The target is a DUF5615 domain-containing protein from the Parcubacteria group, and the sequence used here may cover just one domain of it.

Target sequence: MIAIIDEDLPRKLGGSLKKLGWGIKDVRDFGLGGKPDKEIISFAKECKAVLFSSDKDFANISKYPPKDYYGIVILDFPNEVSTDFIMEETERDLVKISPEDFKGNLIIIEPGKIRIRK

The site of interest spans helices, strands and loops, and it mixes hydrophobic side chains with charged ones. The binder is a nanobody of 123 residues, numbered sequentially along the chain rather than by an antibody scheme.

Starting nanobody: QVQLVESGGGLVQAGGSLRLSCAASGRTFSINLMAWFRQAPGKEREFVAAVLWSGLIIYADSVKGRFTISRDNAKNTVFLQMNSLKPEDTAVYYCAADTPDEPNGPGGLFQYWGQGTQVTVSS

The two are predicted to dock like this:
Amino acid sequence: MIAIIDEDLPRKLGGSLKKLGWGIKDVRDFGLGGKPDKEIISFAKECKAVLFSSDKDFANISKYPPKDYYGIVILDFPNEVSTDFIMEETERDLVKISPEDFKGNLIIIEPGKIRIRK
Amino acid sequence: QVQLVESGGGLVQAGGSLRLSCAASGRTFSINLMAWFRQAPGKEREFVAAVLWSGLIIYADSVKGRFTISRDNAKNTVFLQMNSLKPEDTAVYYCAADTPDEPNGPGGLFQYWGQGTQVTVSS
């Protein structure tokens, strides 16, 4: 599984996902930081990779129909939670998701809750 | 496994041009992304350009308009044409490749890396 890490997420999240066996591509390492959302999700599609972001615009199913992509994961956490909490919750929740549940789906990870839109 | 070999580096005067090549060998049929990175002394390795098997091309802002990445579809070779070279382009240039089916590059952005080729641009 390859993860594209959007720039609004902590770089350290990549390290956590590597422990779970993910290959990591952080958009900041490809000169894509600050680029429009369309360019970011197109990069993820071209890499056949799951997009990880906190930008809820990617959760707009009319704009980004999940079936056209290899998985969209939105980390929807309150601003006051720590980076460590976000990483711990995300790591714990990802082990609960079957690999086949990413492709073509929108997954929203919240504190204590996972939602999958098929 | 994939092996990458860079060539074409050297010494050139500012304003000059060089063309780098990276030949991939081994299990090359699964390569979906090839890229160039560079590292100057005392600096972190930085992205230069990438090409996907689909033809999508990405450039770092610092080289856009001066560098052109291309590939030879038949030979799994990627090229970097570097024009209008500046002293700040001096670095070791590395070729990198990914396969989505084998993400076993410990600690790195890419699974496979070449040994690097030195580019030196004199003022």

Every structure described here, and every gain, loss or neutral effect, is computed rather than measured. Each design is made from, and compared with, the best one so far, called the template. The starting nanobody is the first template, and it cannot be placed on the target with confidence.

With tyrosine in place of Leu52, in the binder's CDR2, the modelled complex seems more loosely bound. Neither version settles into a reliable pose, so contacts cannot explain the difference. Leucine stays.

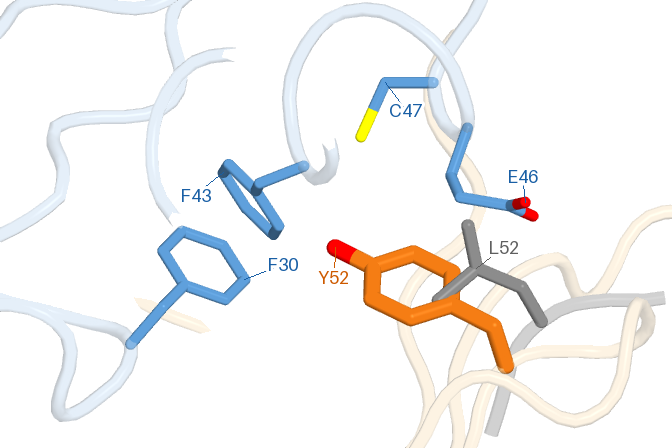
Tyrosine in place of Leu52 near target Phe30, Phe43, Glu46 and Cys47, with the old side chain gray, the new one orange and target residues blue. Throughout, dashed lines are the polar contacts of just the one model drawn; the text goes by what most predictions agree on, which may be fewer bonds.

Taken on its own, proline in place of Gly108 in CDR3 appears to disfavor binding in the prediction. Proline restricts a backbone that glycine leaves free, but with both poses uncertain the cause remains open. The change is dropped.

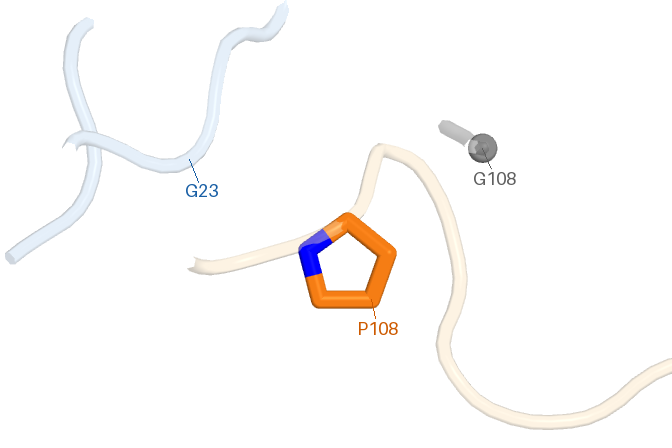
Proline in place of Gly108 near target Gly23, with the old binder laid onto the new pose.

Applied to this binder, tyrosine in place of Gly105 in CDR3 is predicted to be highly beneficial for binding. The nanobody now takes a defined position, with the new ring lying against target Ile2, Trp22 and Gly23. A broad aromatic side chain plausibly gives the loop a hydrophobic foothold that glycine cannot offer. This design becomes the template.

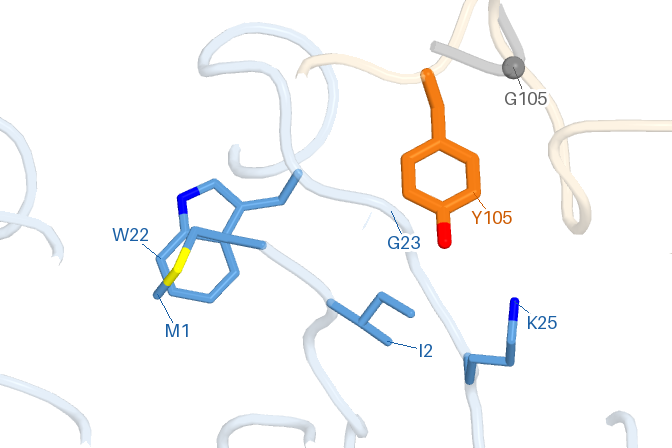
Tyrosine in place of Gly105 near target Ile2, Trp22 and Gly23, with the old binder laid onto the new pose.

Leucine in place of Asn32 in CDR1, together with glutamate in place of Gly108 in CDR3, seems to diminish the computed affinity. The binder's Asn32 forms a hydrogen bond to the backbone of target Glu46, which leucine trades for contact with target Cys47. The glycine grazes target Lys18, whereas glutamate finds no lasting partner despite its complementary charge. Binder Tyr105 also loses touch with target Ile2. Either change could be responsible, and neither is kept.

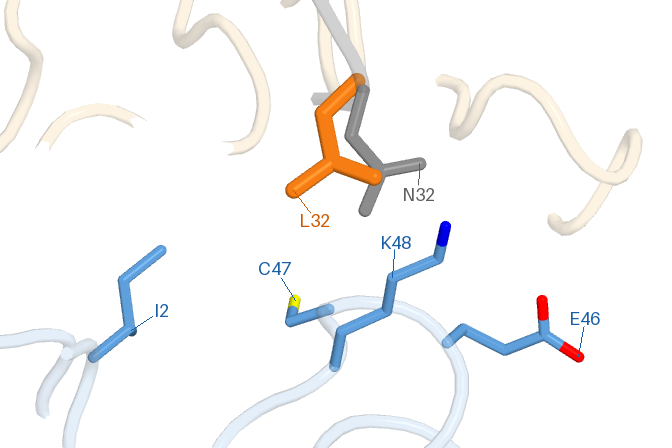
Leucine in place of Asn32 near target Ile2, Glu46, Cys47 and Lys48.

The prediction for histidine in place of Tyr105 and lysine in place of Gly107, both in CDR3, is a large loss of binding. In the template, the tyrosine rests on target Ile2, Trp22 and Gly23 and the glycine just reaches target Lys18; the new design has no dependable pose. A smaller, more polar ring may cover that patch poorly, and lysine may repel the target's lysine, but the effects cannot be separated. The template stands.

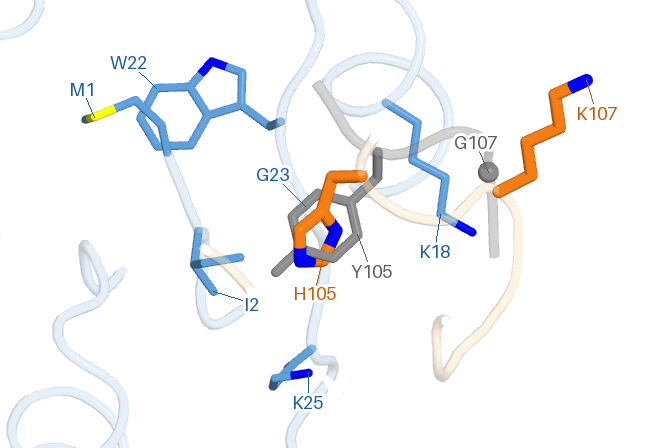
Histidine in place of Tyr105 and lysine in place of Gly107 near target Ile2, Lys18, Trp22 and Gly23.

With phenylalanine in place of Leu56 and leucine in place of Ile58, both in CDR2, the modelled complex seems more tightly bound. Binder position 56, which previously met only target Glu46, now also covers target Ser42 and Phe43. Position 58 retains target Leu32 and Phe43 and adds Phe30. Fuller packing around this hydrophobic cluster probably explains the gain, although the credit belongs to the pair. Both changes are carried forward.

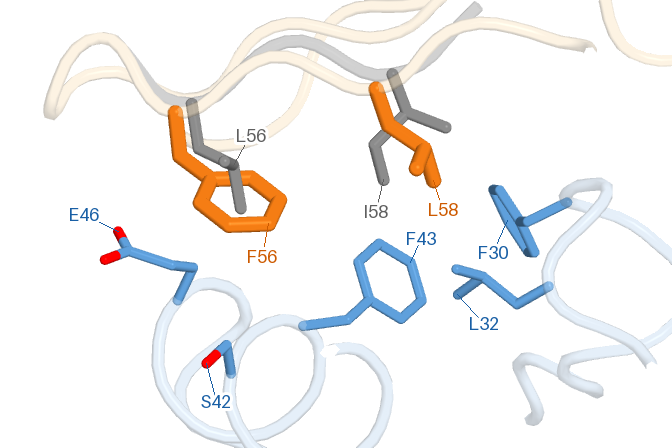
Phenylalanine in place of Leu56 and leucine in place of Ile58 near target Phe30, Leu32, Ser42, Phe43 and Glu46.

By itself, methionine in place of Asp98 in CDR3 is computed to disfavor binding strongly. The aspartate forms a salt bridge with target Lys25, which neutral methionine cannot make, and the nanobody's placement becomes uncertain. This suggests that the charge pair helps fix the binder's orientation. Aspartate is retained.

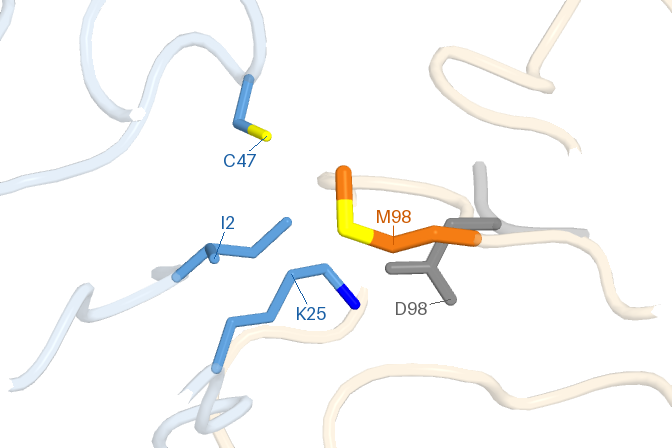
Methionine in place of Asp98 near target Ile2, Lys25 and Cys47, with the variant laid onto the earlier design's pose.

Applied to the template, phenylalanine in place of Leu52 in CDR2 is predicted to benefit binding. Leucine lies against target Glu46 and Cys47; the ring keeps both contacts and extends to target Phe43, probably adding aromatic packing. The similar tyrosine fared poorly here, perhaps because of its hydroxyl, or because it entered a binder that had no settled pose. Phenylalanine joins the template.

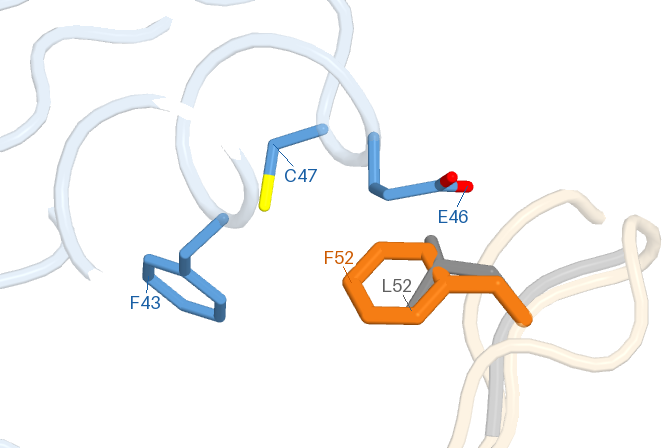
Phenylalanine in place of Leu52 near target Phe43, Glu46 and Cys47.

Leucine in place of Pro100, combined with aspartate in place of Glu102, both in CDR3, seems to enhance the predicted affinity. Proline only brushes target Ile2 and Cys47, while leucine sits against both. Neither acidic residue at position 102 makes a persistent contact. Elsewhere, binder Pro103 comes to rest on target Trp22, binder Asn32 gives up its hydrogen bond to the target backbone, and binder Tyr105 leaves target Ile2. Leucine's hydrophobic packing is the likelier source of the gain, though this design does not isolate it. Both changes are kept.

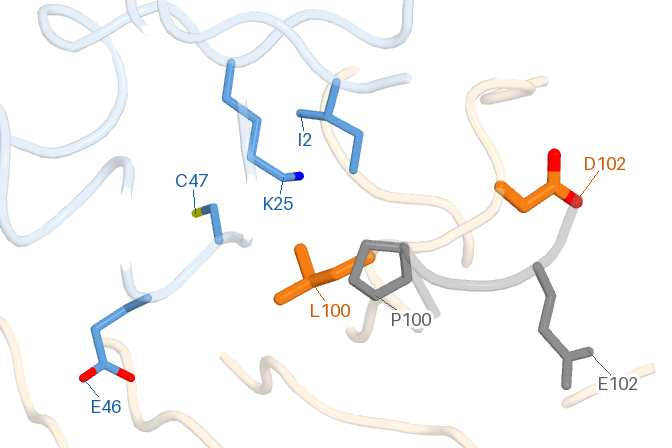
Leucine in place of Pro100 and aspartate in place of Glu102, shown with target Ile2, Lys25, Glu46 and Cys47.

The predicted result for tyrosine in place of Phe52 in CDR2 and tyrosine in place of Asp98 in CDR3 is a steep loss of binding. The template's packing against target Phe43, Glu46 and Cys47 and its salt bridge to target Lys25 give way to an unreliable pose. Removing the charge could be enough, as the methionine design suggests, so the cost of the hydroxyl at position 52 is unknown. Neither change is adopted.

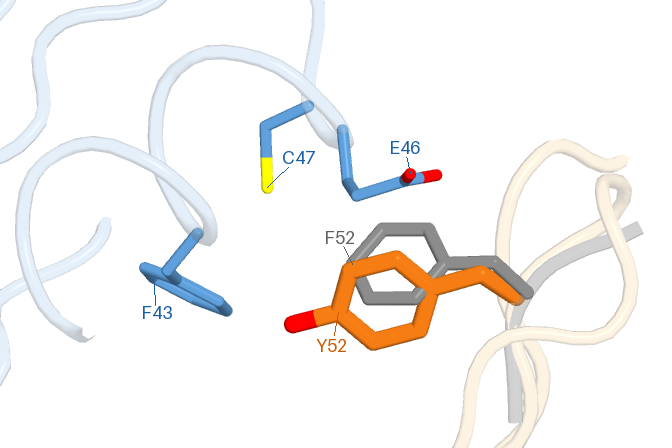
Tyrosine in place of Phe52 near target Phe43, Glu46 and Cys47, with the variant laid onto the earlier design's pose.

With glycine in place of Leu109 in CDR3, the computed complex seems more loosely bound. The backbone hydrogen bond to target Lys25 survives, but the packing against target Asp29 and Phe30 disappears. The side chain therefore appears to contribute in its own right, and glycine may also slacken the loop. Leucine remains.

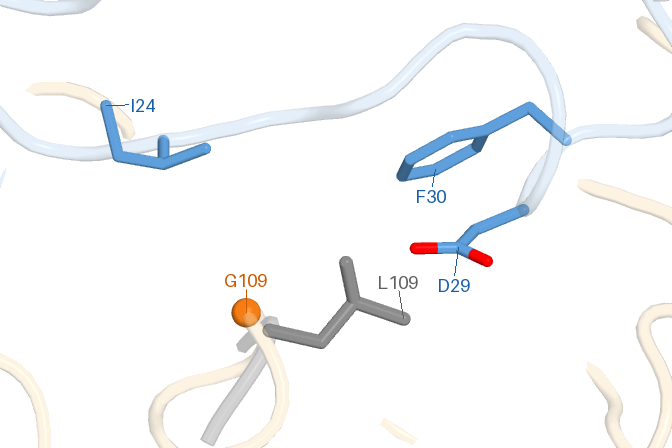
Glycine in place of Leu109 near target Ile24, Asp29 and Phe30.

Taken alone, glutamate in place of Trp53 in CDR2 appears neutral for predicted binding. Neither side chain engages the target consistently, which may be why so different a residue is tolerated. Binder Pro103 loses its contact with target Trp22 at no evident cost. The template keeps its tryptophan.

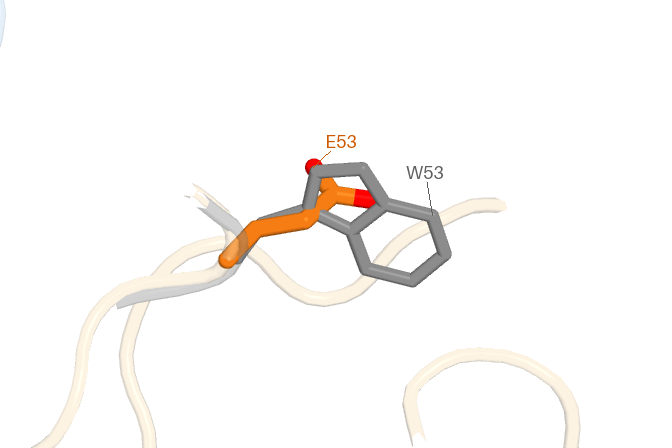
Glutamate in place of Trp53, with no target residue close enough to be drawn.

In this binder, tryptophan in place of Phe52 in CDR2 is predicted to be severely detrimental to binding. The indole still meets target Phe43, Glu46 and Cys47, and both it and binder Asn32 form hydrogen bonds to the backbone of target Glu46. Binder Tyr105 regains target Ile2. However, binder Leu100 shifts from target Ile2 and Cys47 to Lys48, and binder Pro103 parts from target Trp22. The bulkier ring may be displacing CDR3 from its hydrophobic seat, so that a local gain costs more elsewhere. Phenylalanine stays.

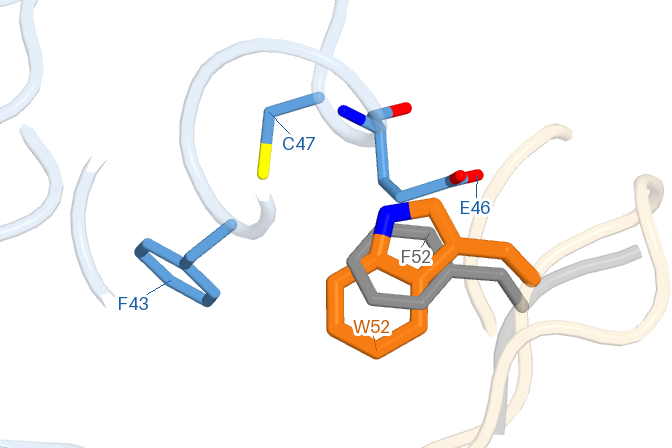
Tryptophan in place of Phe52 near target Phe43, Glu46 and Cys47.

Methionine in place of Phe110 in CDR3 seems to enhance the modelled affinity. Both side chains lean on target Phe30, and binder Pro103 loses its contact with target Trp22, so the contacts do not explain the gain. A flexible chain may simply fit the target's ring more comfortably. Methionine is carried forward.

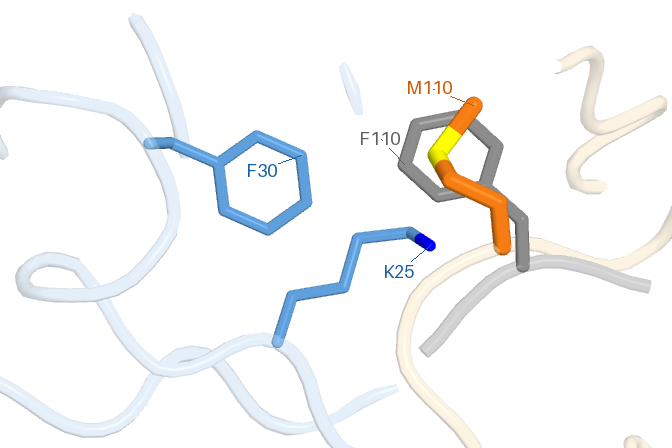
Methionine in place of Phe110 near target Lys25 and Phe30.

The prediction for phenylalanine in place of Leu58 in CDR2, with proline in place of Leu100 in CDR3, is a loss of binding. In this template, binder Leu58 touches target Leu32 and Phe43, and the ring adds target Phe30. Proline, however, reduces the packing on target Ile2 and Cys47 to a glancing touch, while binder Asn32 recovers its hydrogen bond and binder Tyr105 returns to target Ile2. This fits the earlier sign that leucine suits position 100, although crowding at position 58 cannot be excluded. Both changes are discarded.

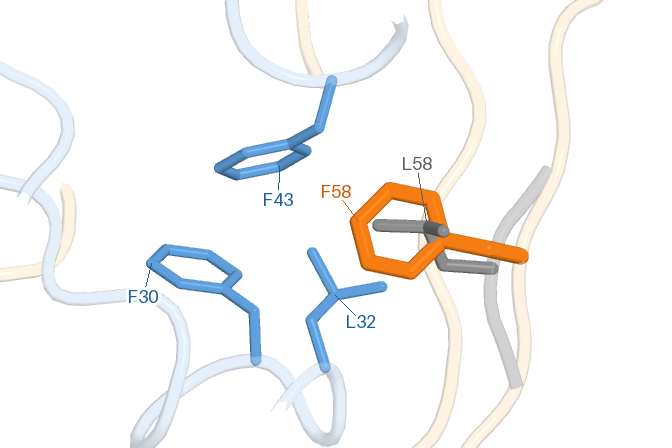
Phenylalanine in place of Leu58 near target Phe30, Leu32 and Phe43.

The best design overall is the template carrying Phe52, Phe56, Leu58, Leu100, Asp102, Tyr105 and Met110. It is predicted to bind far better than the starting nanobody, and its interface is modelled with confidence.

Final sequence: QVQLVESGGGLVQAGGSLRLSCAASGRTFSINLMAWFRQAPGKEREFVAAVFWSGFILYADSVKGRFTISRDNAKNTVFLQMNSLKPEDTAVYYCAADTLDDPNYPGGLMQYWGQGTQVTVSS

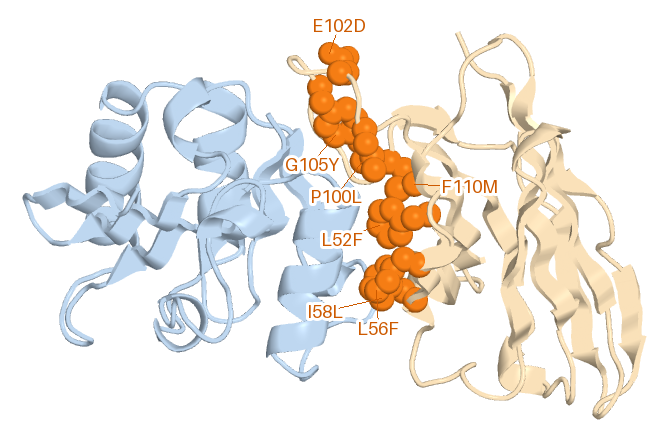
The whole final complex, with the target pale blue, the binder pale orange and the side chains that differ from the start as orange spheres.

For this target, the predictions favor hydrophobic packing held in register by polar contacts. In the binder's CDR2, they favor phenylalanine at 52 against target Phe43, Glu46 and Cys47, along with the pairing of phenylalanine at 56, over target Ser42 and Glu46, and leucine at 58, over target Leu32 and Phe43. In CDR3, they favor aspartate at 98 opposite target Lys25, leucine at 109 and methionine at 110 against target Phe30, and probably leucine at 100 against target Ile2 and Cys47. Tyrosine at 105 first gives the binder a defined pose, although it is not among the main contacts of the final interface. Further support comes from binder residues that were never varied: Phe47 lies on target Phe30 and Gly31, Ser54 forms a hydrogen bond with target Glu46, and Asp61 makes a salt bridge with target Lys35.

The predictions argue against removing the binder's charge at 98, stripping the side chain from 109 or enlarging 52 to tryptophan. Less firmly, they disfavor tyrosine at 52, proline or glutamate at 108, and the combination of histidine at 105 with lysine at 107 remains a large predicted loss whose cause is unresolved. Added contacts are no guarantee of tighter predicted binding, so a larger side chain is best judged by what happens across the whole interface.